# Mutating a nanobody against GldH

The target is the gliding motility-associated lipoprotein GldH from Flavobacteriaceae.

Target sequence: MKKIILILVLFLSATSVQSQCSFLKTVIRPDNNEIKYFNPKPVIRQAEYEVGIAIYKNITSNEFMLNISVLFKTMTSQKLTNKVIIQTTNNKGIELIPLKSESMVMNQRDIAIGLYKIEQVDLEELNRYPLKSLFFYLEDNLKGSTITENNSILITELNCF

Starting nanobody, numbered sequentially along the chain: QVQLVESGGGLVQAGGSLRLSCAASRRTDDIMVMAWFRQAPGKEREFVAKIIWRGTTTTYGDSVKGRFTISRDKGKNTVYLQMDSLKPEDTAVYYCAAAVLPFASRDPDDYDYWGQGTQVTVSS

Predicted starting complex, target first:
């Protein structure tokens, strides 16, 4: 009985860890830059848009980045510009500097995507506290909302590195 | 691992047209962006056009906008470059490129896979 219970607990824990980090993907560029990344998961669902986020890491430069994907619904699509602001449940505000953004149409849906630098000093906060709010700019207009799901996603993903 | 093979290059007179093809050797489920670049002797590699592989969005370099059209055939894993109103300045080796990340832009360093290139020569 003790051995069976212990084996079951270890199996469940191992399966959970493998499932989460097994979604980490890798690409190696011709210049030998190695990027590890997750596909975005939803964190905000509103009538106007939905927002997904994911961690990217340049392994070669040891830089972490946040990917933001905005799926436009009833709102006309706009470009991601300027910074992202994250508030944690510790009520600390973190500003992320924009690196790249693109706009596209996929499956007849408008999507804006952005990649934002995460400063090393901010990683401890993001790895420790769940997300409370996310703010971003669509052209000149600040948008944002309370996180509605997956508020621990960055903690989960950062622990795969 | 994706291998890209360009074809359709050749010699054409100014004002003429040419169509390049780029065939991917394997399924492209992970590819997000396909692009064409070109390089003339003694010059740096120049962005020509890109297409979102799983979408409809296209982008063109300023020097080719209105003359070139990028397109794809999903069933053949092939991207095309239709080049119209060709000029001697379009003479170059044309490269097909692919990226797995959606942020691939006009920078060659954003692209993960490259073809060997096909020569296009436009005579006066």

All structures and binding outcomes here are computed, not measured.

## Phe103 to Asp, Ser105 to Phe

In the binder's CDR3, Phe103 nestles among target Tyr56, Asn67, Lys100, Ile113, Gly114 and Leu115, while Ser105 grazes Glu102. What should we expect from mutating both?

Prediction: Probably much weaker binding. No reliable pose emerges. Putting a charge in the ring's partly hydrophobic site could be costly, though either mutation may be responsible.

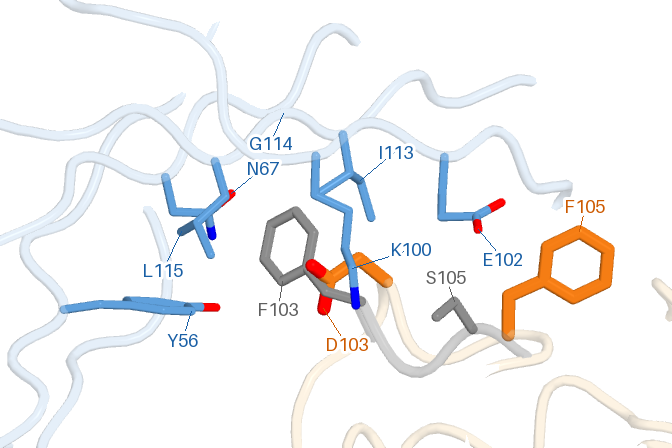
Phe103 to Asp and Ser105 to Phe near target Tyr56, Glu102 and Ile113, with old side chains gray, new ones orange and target residues blue. Throughout, dashed lines are the polar contacts of just the one model drawn; the description keeps to bonds found in a majority of the models.

## Met32 to Ser

The binder's Met32, in CDR1, rests against target Met106. Does serine here hold the target more firmly than the current lead, our starting design?

Prediction: No, about as firmly. Serine makes no lasting contact, suggesting that the methionine pairing contributes little.

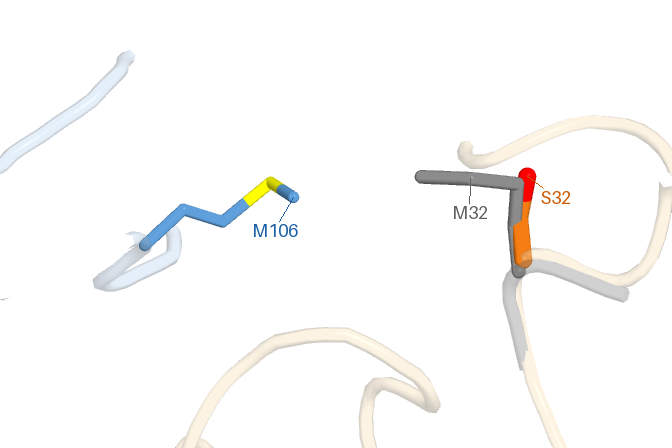
Met32 to Ser beside target Met106.

## Ser105 to Arg, Asp112 to Tyr

In CDR3, Ser105 skims target Glu102, and Asp112 touches target Val27 and forms a salt bridge with Arg29. Is binding up, down or flat?

Prediction: Sharply down. The model cannot place this mutant with confidence. Both replacements add bulk, but their effects cannot be separated.

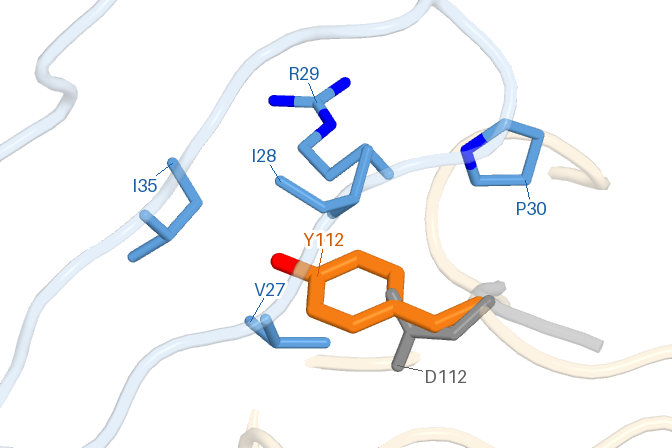
Asp112 to Tyr near target Val27, Arg29 and Ile35.

## Pro102 to Tyr

Pro102 in CDR3 leans on target Ile113. Will tyrosine bind worse?

Prediction: Yes, far worse. The pose becomes uncertain. Proline restricts the backbone, so it may hold the loop in a shape that suits the target.

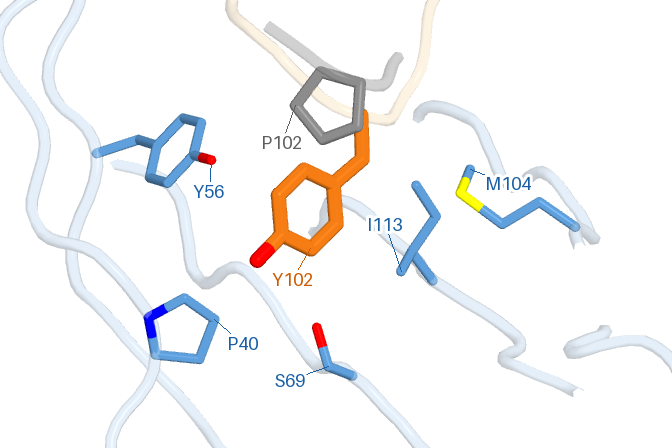
Pro102 to Tyr near target Tyr56, Met104 and Ile113.

## Arg54 to Glu, Val100 to Phe

CDR2's Arg54 lies against target Met106, and CDR3's Val100 against target Val27. How would a binder with both mutations fare?

Prediction: Likely far worse than the current lead. No convincing complex forms. The charge reversal, the larger ring or both could be at fault.

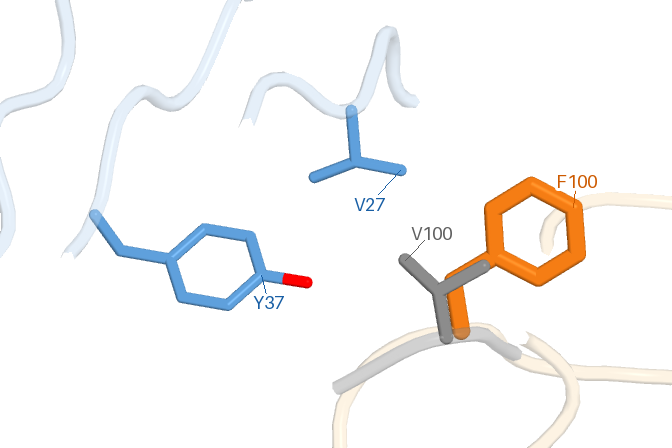
Val100 to Phe beside target Val27 and Tyr37.

## Gly55 to Tyr

Gly55 in CDR2 only brushes target Val105 and Met106. What is the expected effect of tyrosine?

Prediction: Probably a large loss of binding. Tyrosine reaches target Met104, Val105 and Met106, but binder Thr56 loses its backbone hydrogen bond to Val105, and binder Met32 leaves Met106. A bulky side chain may push the loop off the target strand, despite making contacts of its own.

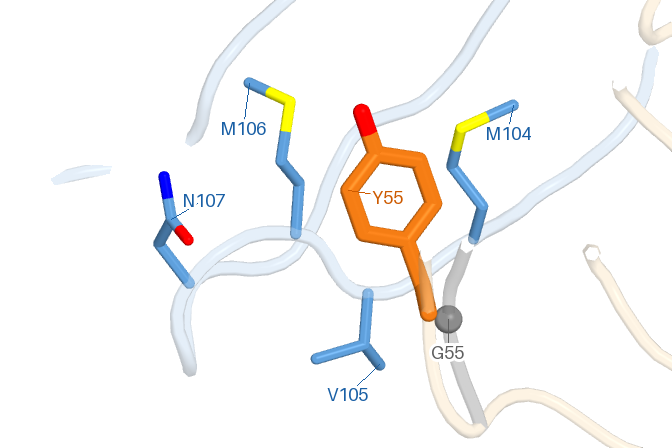
Gly55 to Tyr against target Met104, Val105 and Met106.

## Gly55 to Arg, Asp112 to Glu

The binder's Gly55 sits lightly by target Val105 and Met106, while its Asp112 contacts Val27 and pairs with Arg29. Does this mutant grip more firmly?

Prediction: No, much less firmly. It finds no dependable pose. Bulk at 55 again seems a plausible cause, although glutamate's extra length may matter too.

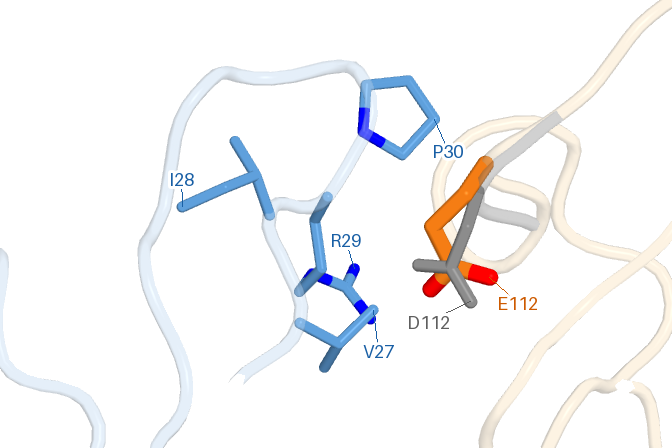
Asp112 to Glu near target Val27 and Arg29.

## Thr57 to Phe, Phe103 to Arg

CDR2's Thr57 touches target Met104 and hydrogen-bonds to the Val105 backbone. CDR3's Phe103 fills the site around target Tyr56 and Ile113. Up, down or flat?

Prediction: Far down. The binder's placement is unresolved. Phenylalanine lacks threonine's hydroxyl, and arginine brings charge to the ring's site; either could hurt.

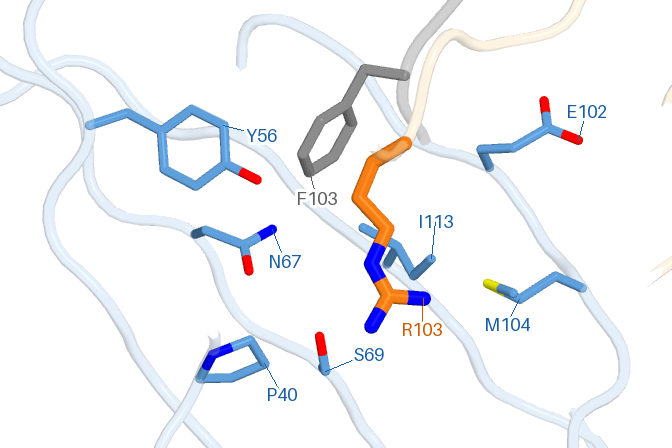
Phe103 to Arg near target Tyr56, Asn67 and Ile113.

## Lys50 to Arg, Tyr111 to Met

Lys50 in CDR2 forms a salt bridge with target Glu102, and Tyr111 in CDR3 grazes target Pro30. Is this mutant going to bind worse?

Prediction: Yes, worse. Arginine keeps the bridge and methionine skims target Arg29 and Pro30, but binder Thr57 loses contact with Met104. Preserving a charge may not preserve the surrounding fit, though neither mutation is tested alone.

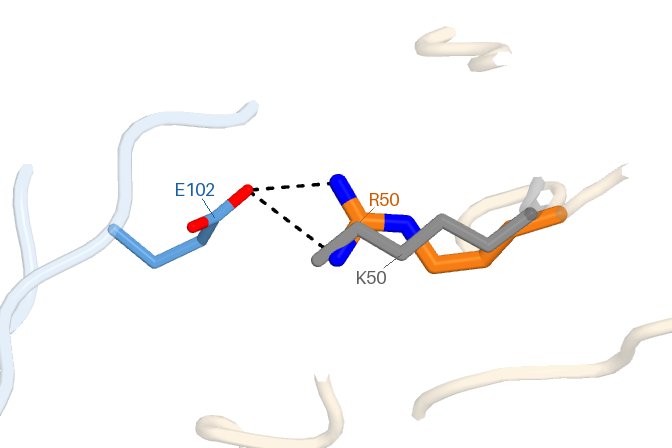
Lys50 to Arg beside target Glu102.

## Ala104 to Tyr

Ala104 in CDR3 makes slight contact with target Glu102. Were the binder to carry tyrosine here, how would it compare?

Prediction: Likely much worse than the current lead. No trustworthy pose results. There may be too little room for a ring, even though alanine contributes little contact.

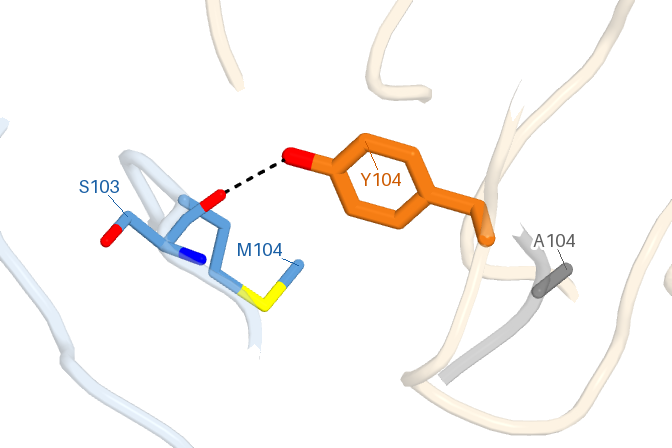
Ala104 to Tyr near target Ser103 and Met104.

## Asp112 to Ile

The binder's Asp112 lies against target Val27 and forms a salt bridge with Arg29. What outcome should we expect from isoleucine?

Prediction: Probably improved binding, making this mutant the current lead. Ile112 keeps the Val27 contact, and its branched hydrocarbon plausibly suits valine better than a carboxylate does. Binder Asp107 takes up a salt bridge with Arg29, although Asp110 loses its backbone hydrogen bond there. Binder Ile52 also gains contact with target Met106, and Asp109 with Asp31.

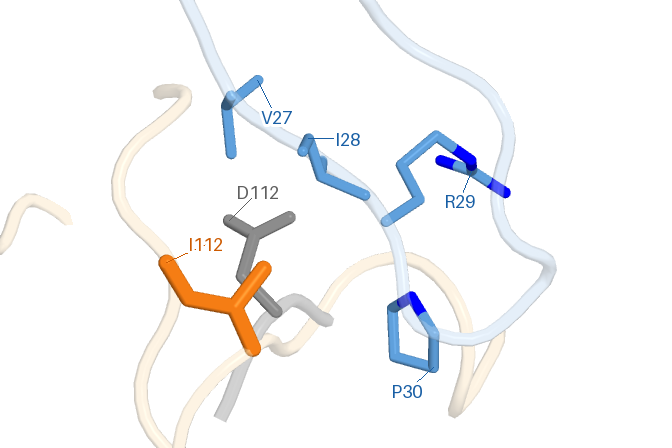
Asp112 to Ile near target Val27 and Arg29.

## Pro102 to Ala, Tyr111 to Arg

In the new lead's CDR3, Pro102 rests on target Ile113 and Tyr111 brushes Pro30. Do these mutations tighten the hold?

Prediction: No, they loosen it greatly. The model settles on no clear pose. This fits a role for proline in shaping the loop, but Arg111 could also be responsible.

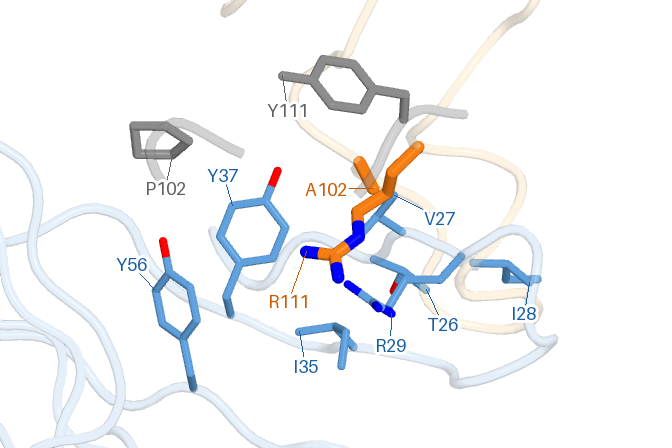
Pro102 to Ala and Tyr111 to Arg, laid onto the earlier design's pose, near target Val27, Arg29 and Tyr37.

## Ile52 to Ser

Ile52 in CDR2 sits against target Met104 and Met106. Does serine send binding up, down or neither?

Prediction: Down. Serine only skims target Met104 and Val105. Binder Met32 picks up contact with Met104, but apparently cannot replace isoleucine's hydrophobic cover of the two methionines.

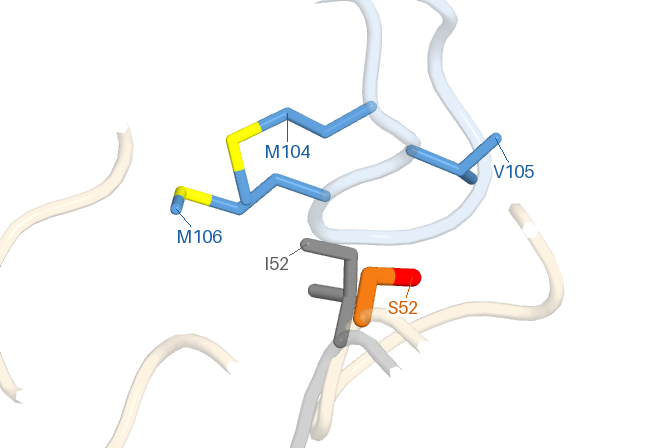
Ile52 to Ser near target Met104, Val105 and Met106.

## Leu101 to Ile, Tyr111 to Gln

In the current lead's CDR3, Leu101 contacts target Val27, Tyr37 and Tyr56, while Tyr111 grazes Pro30. Will this mutant bind worse?

Prediction: Yes, much worse. No credible pose is found. Isoleucine branches nearer the backbone and may fit poorly. Alternatively, Tyr111 may support the loop, since every mutant replacing it fares worse, always alongside another mutation.

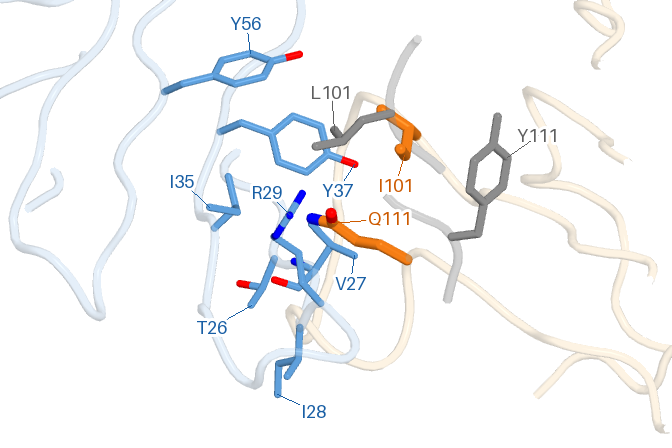
Leu101 to Ile and Tyr111 to Gln, laid onto the earlier design's pose, near target Val27, Tyr37 and Tyr56.

## Asp109 to Ser, Ile112 to Asp

CDR3's Asp109 presses against the like-charged target Asp31, and Ile112 against target Val27. How would the binder fare with both changed?

Prediction: Likely worse than the current lead. Ser109 just brushes target Arg29. Asp112 touches Val27 and regains its Arg29 salt bridge, while binder Asp107 and Asp110 lose theirs, though Asp110 recovers its backbone hydrogen bond. Binder Leu101 leaves Val27, and Val100 gains Tyr37. Undoing the helpful isoleucine probably contributes, leaving serine's own effect unknown.

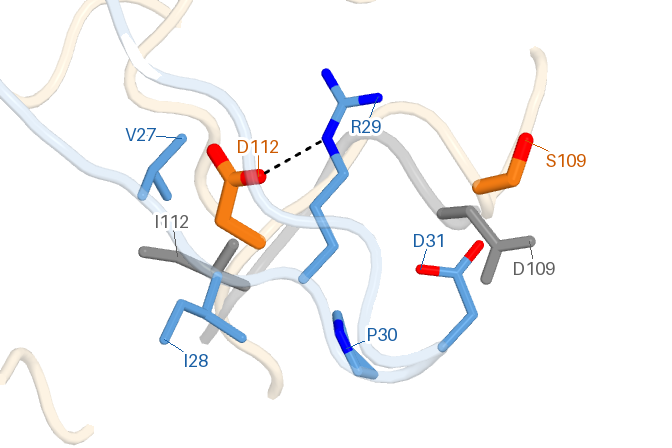
Ile112 to Asp and Asp109 to Ser near target Val27, Arg29 and Asp31.

## Ser105 to Asn, Asp109 to Asn

The binder's Ser105 hardly reaches target Glu102, and its Asp109 sits against target Asp31. What should two asparagines do?

Prediction: Probably improve binding, so both are carried forward. Asn105 hydrogen-bonds to Glu102, and Asn109 keeps the Asp31 contact without the repelling charge. Both make chemical sense, but neither can be credited alone.

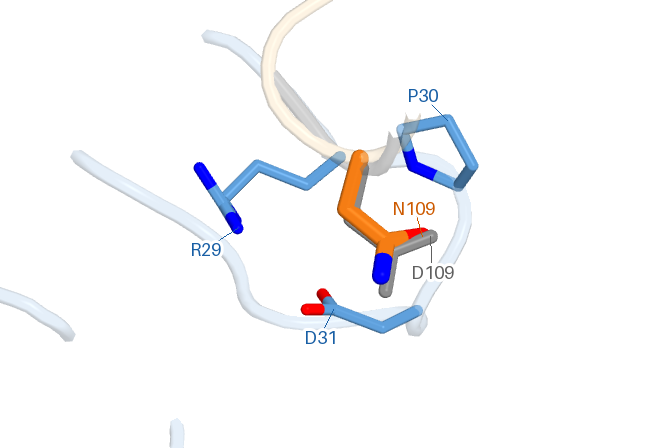
Asp109 to Asn near target Arg29, Pro30 and Asp31.

## What the predictions favor

The best design combines Asp112 to Ile, Ser105 to Asn and Asp109 to Asn. It is predicted to bind far better than the start, with moderate confidence in the modelled interface.

Final sequence: QVQLVESGGGLVQAGGSLRLSCAASRRTDDIMVMAWFRQAPGKEREFVAKIIWRGTTTTYGDSVKGRFTISRDKGKNTVYLQMDSLKPEDTAVYYCAAAVLPFANRDPNDYIYWGQGTQVTVSS

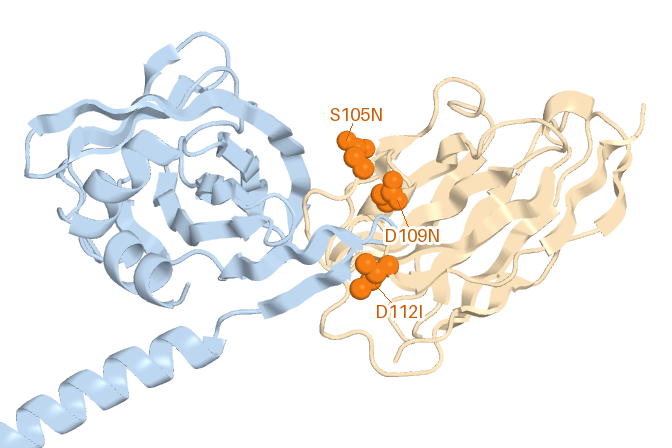
The final complex, with the target pale blue, the binder pale orange and side chains that differ from the start as orange spheres.

The predictions favor a hydrophobic CDR3 stretch, Val100, Leu101, Pro102 and Phe103, over target Val27, Tyr37, Tyr56 and Ile113. Single mutations support proline at 102, isoleucine at 112 against target Val27, and isoleucine at 52 against target Met104 and Met106. The binder's Met32 appears dispensable.

Around these contacts, the favored design matches the target's polar groups. Binder Lys50 and Asn105 meet Glu102, binder Asp107 and Asp110 pair with Arg29, and neutral Asn109 faces Asp31. In CDR2, Arg54 and Thr57 hydrogen-bond to the target backbone at Asn107 and Val105.

The predictions argue against bulky side chains at binder positions 55, 102 and 104, and against shrinking Ile52 to serine. With less certainty, because the evidence comes from paired mutations, they also discourage placing a charge at 103 or replacing Tyr111.